The target was guanylate kinase from Bacillota.

Target sequence: MERRGLLFVISGPAGAGKSMIAKKLVEKYPDVGLSVSCTTRAPRPGEIDGVHYHFVSEERFEELVQRGEFYEWAYVHQNRYGTLRRTVQEQLAQGHDLILEIDVQGCLQAMEQDSEVTGIFVCPPSRENIEKRLRGRGTEGEDALKIRLHNAAREVEQAYRYDYIIVHEDWDAVPDALDRAIEQAYAIITAMRLKTKHSMRFLNALSQSLKRE

Starting minibinder sequence: MEELVAPYKDPAEKKFYQEEFKKLIEKGLKEGMTAEEFEKEAKEFLIENDPSHTKYVLDGAVDYYLENK

Here is the predicted structure of the unmutated complex.
């Protein structure tokens, strides 16, 4: 086992493109993965436990909630979903670098609890870009838009607490904006891998070999 | 509607997503969409809006669609 895997937490306001960046990043660069979430829903045909989800009973999920075993969890429709600390820590112990795309509070909590966690905040380039994205096919009400813009502003205020900012440029103004954001995220990952503390076994072996007569 | 619970704490965010997925579900049921066709529509909406918990919201919406199809 060469080194413990690194954990990267990604968040950003609605409309920033954070989910697409995370998805495309792990598709393009299979040396970094997503954590496998836990759910109470039954597997659909073709789904595999431990691959698509960790499928657990409602009783087991509740037990894990009461013990504080989740980085985050949510109730959606009639089932629960969450990211187990143990699952993430086991994958890191195996040397897998992981991305968690979770809400701002979950990211801040993870970064506070573990100084080895790297926080990445994805920002839109302007108010106009957010408005354009939020107005899409289903966001027509002006009152709802104002509320969503206010919420985005509140979330951006938390960006100062992250380690890195990625500005997801407007593709109308910057060709290949998504690809550029993906490459920036991967650059952050590759840079963090190169910190001295992750090469101590190699350095100690080299140092010892150079001391031989 | 009442059974489609979004994971958002903000009431306006909850209401927005519940109403939009209700529209998508009603469209899918009227047009007789397969689960795959409905999922594609929901994905496009989520790409444009990029909310938190996208994977969970998509998964829950597909579940809801299948229960009402």
């Amino acid at each position: 086992m060469e080194r413990r895997g690194l954990l990267f937490v990604i968040s950003g306001p609605a409309g920033a493109g954070k989910s697409m960046i995370a998805k495309k990043l792990v598709e393009k660069y299979p040396d970094v993965g997503l954590s496998v979430s836990c759910t109470t829903r039954a597997p659909r045909p073709g789904e595999i436990d431990g691959v698509h989800y960790h499928f657990v009973s409602e009783e087991r999920f509740e037990e894990l909630v009461q013990r504080g075993e989740f980085y985050e969890w949510a109730y959606v429709h009639q089932n629960r979903y969450g990211t187990l600390r143990r699952t993430v820590q086991e994958q890191l112990a195996q040397g897998h670098d992981l991305i968690l795309e979770i809400d701002v509070q979950g990211c801040l909590q993870a970064m506070e609890q573990d100084s080895e966690v790297t926080g990445i905040f994805v920002c839109p380039p302007s108010r106009e870009n957010i408005e354009k994205r939020l107005r899409g096919r289903g966001t027509e009400g002006e009152d709802a838009l104002k509320i969503r813009l206010h919420n985005a502003a509140r979330e951006v205020e938390q960006a100062y607490r992250y380690d890195y900012i990625i500005v997801h440029e407007d593709w109308d103004a910057v060709p290949d904006a998504l690809d550029r954001a993906i490459e920036q995220a991967y650059a952050i990952i590759t840079a963090m891998r190169l910190k001295t503390k992750h090469s101590m076994r190699f350095l100690n072996a080299l140092s010892q070999s150079l001391k031989r007569e | 509607m009442e059974e489609l619970v979004a994971p958002y704490k903000d009431p306006a965010e909850k209401k927005f997503y519940q109403e939009e997925f209700k529209k998508l579900i009603e469209k899918g049921l009227k047009e007789g969409m397969t689960a795959e066709e409905f999922e594609k529509e929901a994905k496009e909406f989520l790409i444009e809006n990029d909310p938190s918990h996208t994977k969970y919201v998509l998964d829950g919406a597909v579940d809801y669609y299948l229960e009402n199809k």

All structures and effects on binding described here were computed, and none has been tested by experiment.

The first step, K43E in the binder's second helix, was predicted to be beneficial. Lys43 had placed a positive charge close to the target's Lys23, whereas Glu43 formed a salt bridge with it. Turning repulsion into attraction probably accounted for the gain, even though binder Phe16 lost its contact with target Arg148. This variant became the working design.

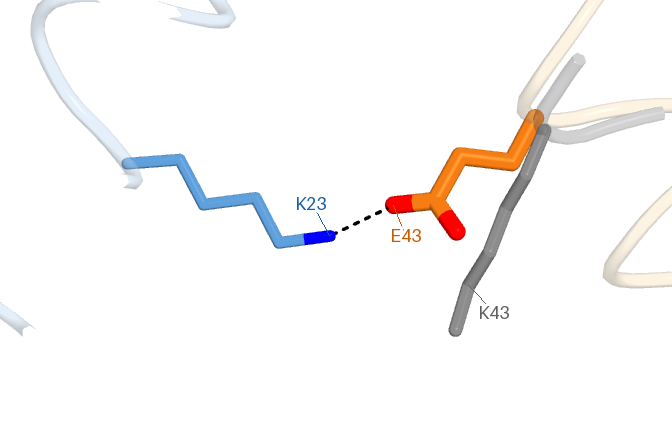
K43E beside target Lys23, with the old side chain in gray, the new one in orange and the target residue in blue. These views use one predicted model apiece and draw its polar contacts as dashes; only those that persist from model to model count as bonds in the text.

With Y64L added in the third helix, predicted binding was stronger, and the substitution was kept. Both tyrosine and leucine rested against target His77, so that contact did not require an aromatic ring. Elsewhere, binder Phe16 met target Arg148 again. The smaller side chain may have let the interface settle more comfortably, but its own contacts did not explain the improvement.

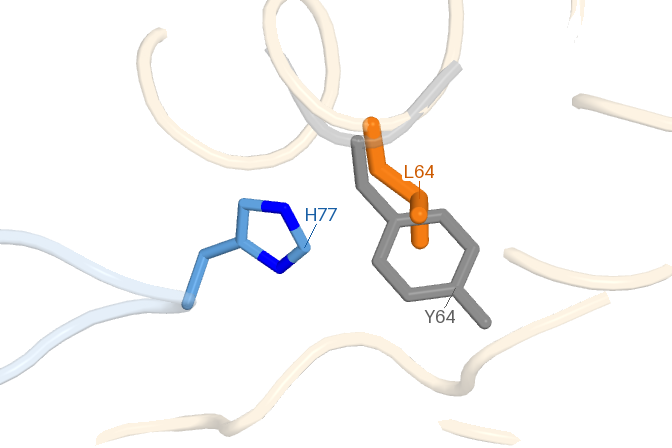
Y64L next to target His77.

L4W, in the loop near the binder's amino terminus, reduced predicted binding. Leu4 had lain against target His77, and tryptophan reached both His77 and its neighbor Val76. Touching more of the target was therefore no guarantee of a better design, perhaps because the bulky ring was awkward to accommodate. The working design kept Leu4.

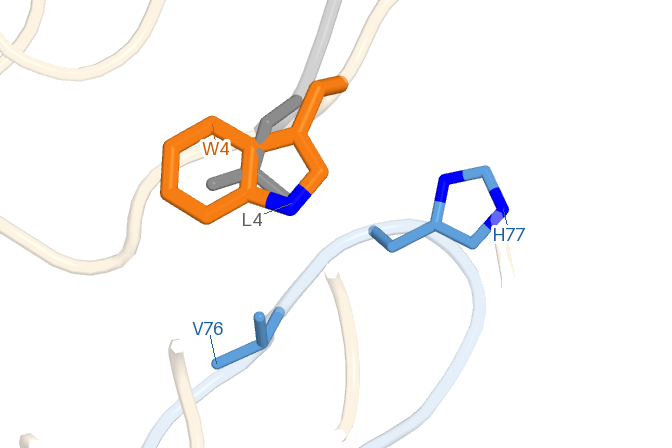
L4W with target Val76 and His77.

One position along, V5T was predicted to be neutral. Like valine, threonine nestled against target Tyr75 and His77 and made a backbone-to-backbone hydrogen bond with His77. The two side chains have nearly the same branched shape, which presumably mattered more here than their difference in polarity. Val5 stayed.

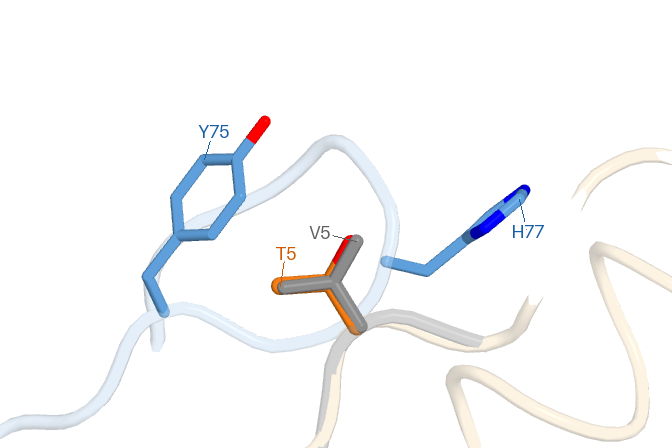
V5T alongside target Tyr75 and His77.

The next step, E48Q in the second helix, left predicted binding essentially unchanged. Glu48 had leaned on target Arg137 and formed a salt bridge with it. Glutamine instead hydrogen-bonded to the backbone of target Arg133, while binder His53 gained a hydrogen bond to target Glu72. The new interactions may have offset the lost charge pair, and the substitution was not adopted.

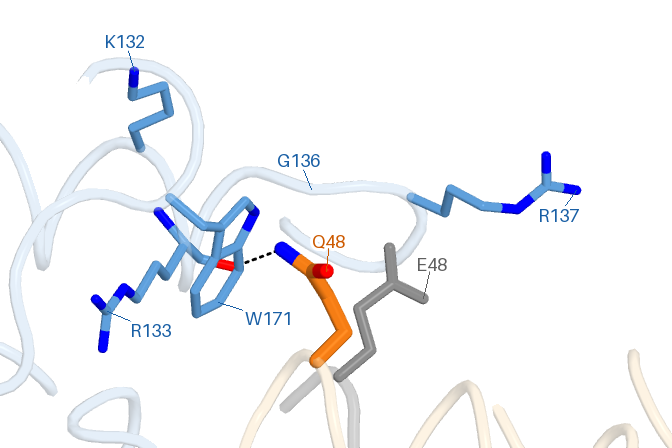
E48Q among target residues including Arg133 and Arg137.

Back at binder position 64, L64T was predicted to bind about as tightly as the working design. Threonine preserved the contact with target His77 and added a hydrogen bond to it. Among other shifts, however, binder Leu4 drew away from that histidine and binder Val5 from target Tyr75. Polar gains and packing losses plausibly balanced, and leucine was retained.

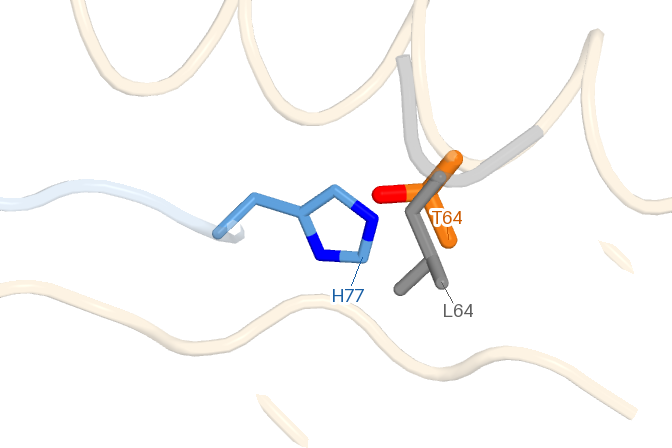
L64T and target His77.

L64I was predicted to be neutral. Isoleucine sat against target His77 as leucine had, although binder Leu4 again lost touch with that residue. Together with the threonine variant, this suggested that the position accepted several side chains smaller than tyrosine, without a strict preference for shape or polarity. Leu64 remained in place.

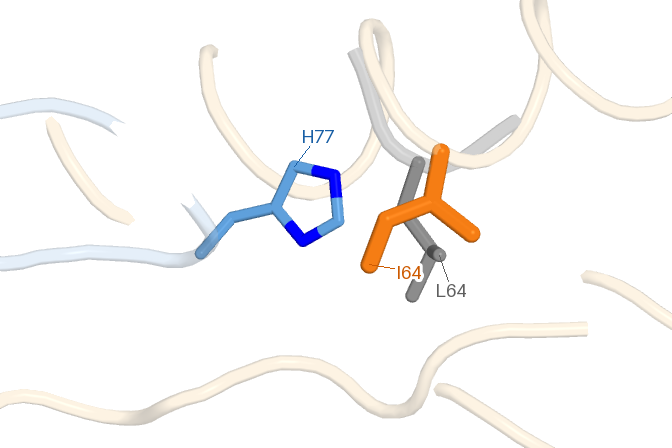
L64I beside target His77.

With L4T, predicted affinity fell. Threonine only grazed target His77, where leucine had packed against it. The neighboring binder residue, Val5, also lost its contacts with target Tyr75 and His77, including the backbone hydrogen bond, and new contacts elsewhere apparently did not compensate. Since both a larger and a smaller replacement had fared worse, leucine seemed well sized to seat this loop, and it stayed.

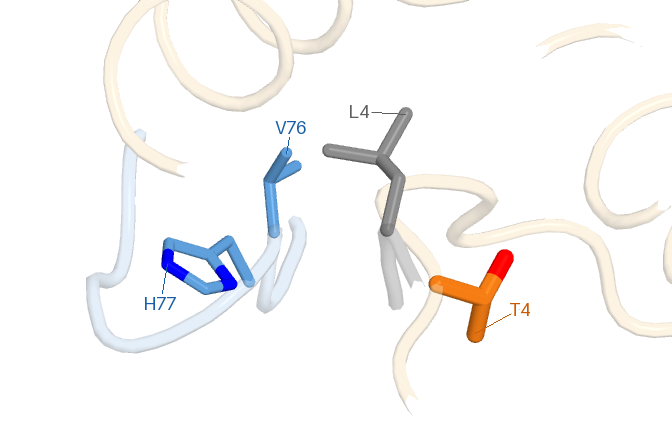
L4T near target Val76 and His77.

D50N, in the loop between the binder's second and third helices, left predicted binding about the same. Asp50 had accepted hydrogen bonds from the backbone of target Gly17, Lys18 and Ser19, bonded to the Ser19 side chain, and formed a salt bridge with Lys18. Such a cradle of backbone amides generally suits a negative group. Asparagine gave up those bonds, lying against target Gly15, Ala16 and Gly17 with a backbone hydrogen bond to Gly15. Binder Glu43 also picked up a salt bridge to target Lys24, but the contacts did not really explain why so much change cost so little. Asp50 was kept.

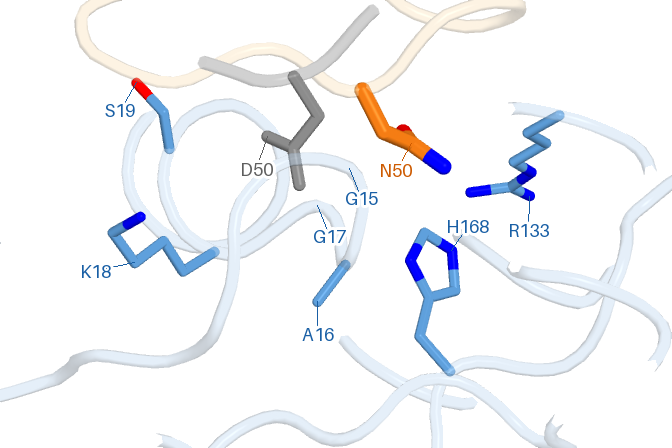
D50N with the target stretch from Gly15 to Ser19, along with Arg133 and His168.

The variant carrying A6L was predicted to bind more tightly and became the working design. Neither alanine nor leucine did more than brush target Tyr75, so direct contact offered little explanation. Nearby, though, binder Pro7 gained a contact with target Ala74, and binder Asp10 with target Ile147. Leucine may have acted indirectly, by changing how the amino-terminal loop lay on the target.

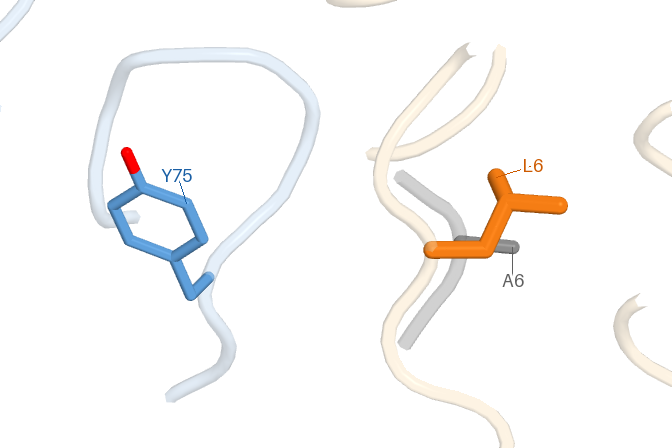
A6L next to target Tyr75.

Predicted affinity held steady with N49T, at the end of the second helix. Threonine preserved the hydrogen bond between its own backbone and that of target Gly15, while the bond from the binder's backbone to target Arg148 disappeared. That lost bond apparently contributed little in this setting. The working design continued with Asn49.

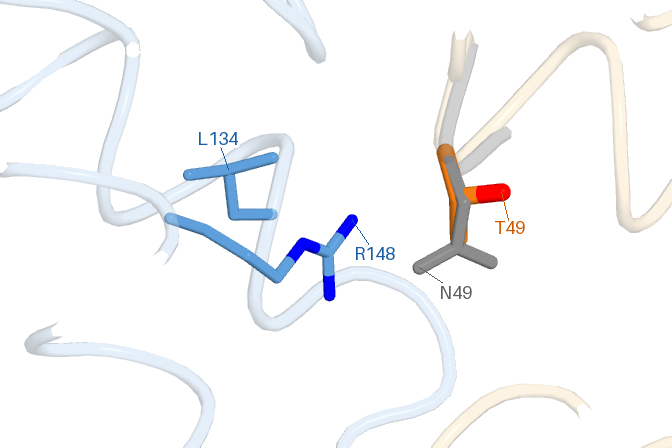
N49T with target Leu134 and Arg148.

In the third helix, Y56S was predicted to be deleterious. Tyr56 had hydrogen-bonded to target Ser37, Glu72 and Thr83 while packing among Ser37, Glu72, Tyr81 and Gly82. Serine touched target Val76 and Tyr81 but made none of those hydrogen bonds. Although it also carries a hydroxyl, it was probably too short to reach the same partners or fill the space left by the ring. The substitution was set aside.

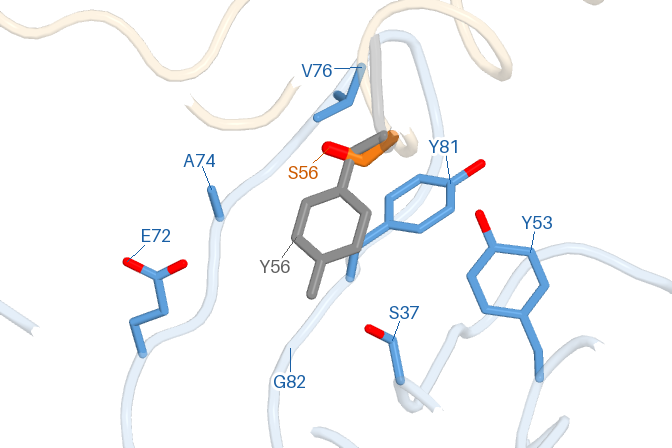
Y56S among target residues including Ser37, Glu72, Val76 and Tyr81.

K40E, a charge reversal in the second helix, made no appreciable difference to predicted binding and was not carried forward. Neither lysine nor glutamate made any lasting contact with the target. The same exchange had helped at binder position 43, which suggested that the benefit there came from a specific nearby partner rather than from making the binder more negative overall.

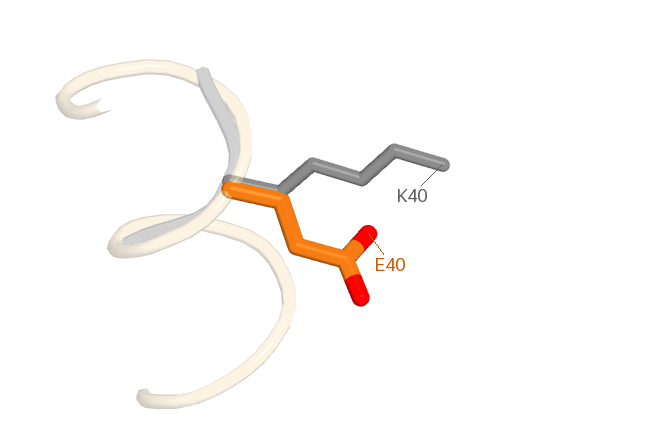
K40E, with no target residue near enough to be drawn.

For V62L, in the third helix, predicted binding was unchanged. Valine and leucine each lay against target Arg44, whose side chain offers a hydrocarbon stretch as well as a charge. The longer leucine found no additional partner, and binder Asp10 lost its contact with target Ile147. Valine appeared sufficient and was retained.

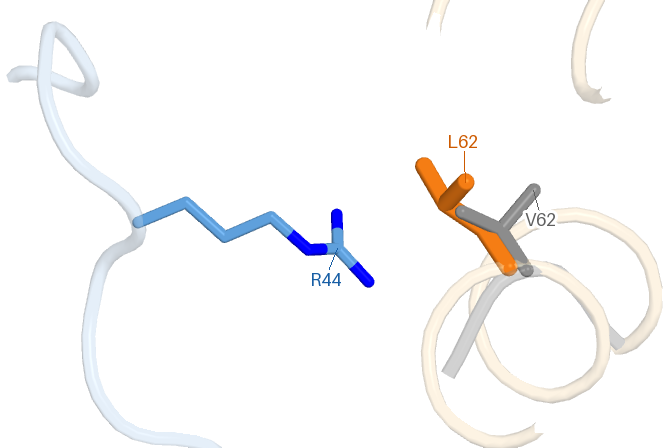
V62L beside target Arg44.

G60T, in the same helix, made predicted binding much weaker. Gly60 had only skimmed target Val76, His77 and Tyr81, whereas threonine pressed against Val76 and His77 and hydrogen-bonded to Tyr81. Although other contacts also appeared, binder Val5 and Pro7 came away from target Tyr75 and Ala74, respectively, and binder Tyr56 lost its hydrogen bond to target Ser37. The likely reason was lack of room: glycine allowed a close approach, and a branched side chain disturbed the surrounding fit. Gly60 stayed.

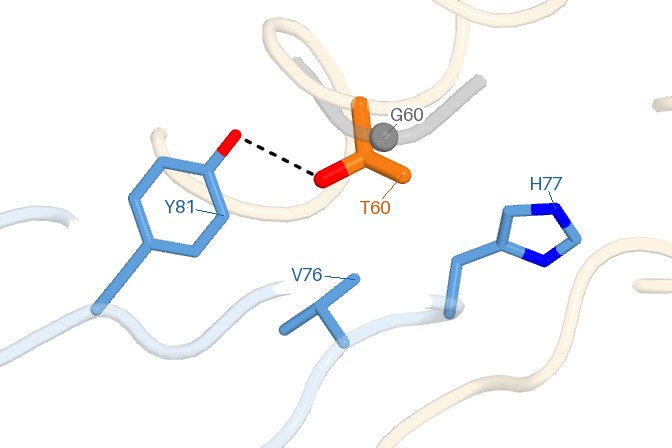
G60T with target Val76, His77 and Tyr81.

The best design overall was A6L/K43E/Y64L. Its predicted binding was much stronger than that of the starting minibinder, and its interface was modeled with confidence.

Final sequence: MEELVLPYKDPAEKKFYQEEFKKLIEKGLKEGMTAEEFEKEAEEFLIENDPSHTKYVLDGAVDLYLENK

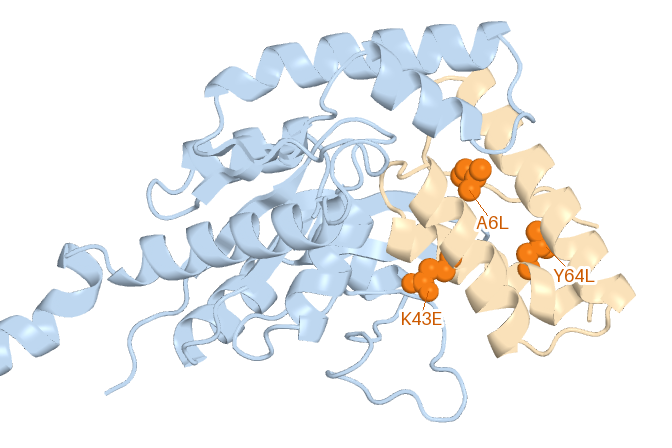
The final complex, with the target in pale blue, the binder in pale orange and the side chains of A6L/K43E/Y64L as orange spheres.

Taken together, the predictions favored a binder that fitted closely around the target's Ala74 to His77 segment and Tyr81. On the binder, that meant leucine at positions 4 and 6, a small branched residue at 5, glycine at 60, and leucine, isoleucine or threonine at 64. They also favored tyrosine at 56, long enough to reach target Ser37, Glu72 and Thr83, and a negative charge at 43, opposite target Lys23.

Binder Asp59 paired with target Arg41 and Arg44, and binder Asp63 with Arg44, although neither position was varied. Binder Asp50 was closely bonded to the target's Gly17 to Ser19 stretch, yet asparagine did about as well, and binder positions 40, 48, 49 and 62 likewise tolerated the replacements tried. What the predictions argued against was a positive charge facing target Lys23, tryptophan or threonine at binder position 4, shortening binder Tyr56 to serine and, above all, crowding the site of binder Gly60 with a branched side chain such as threonine.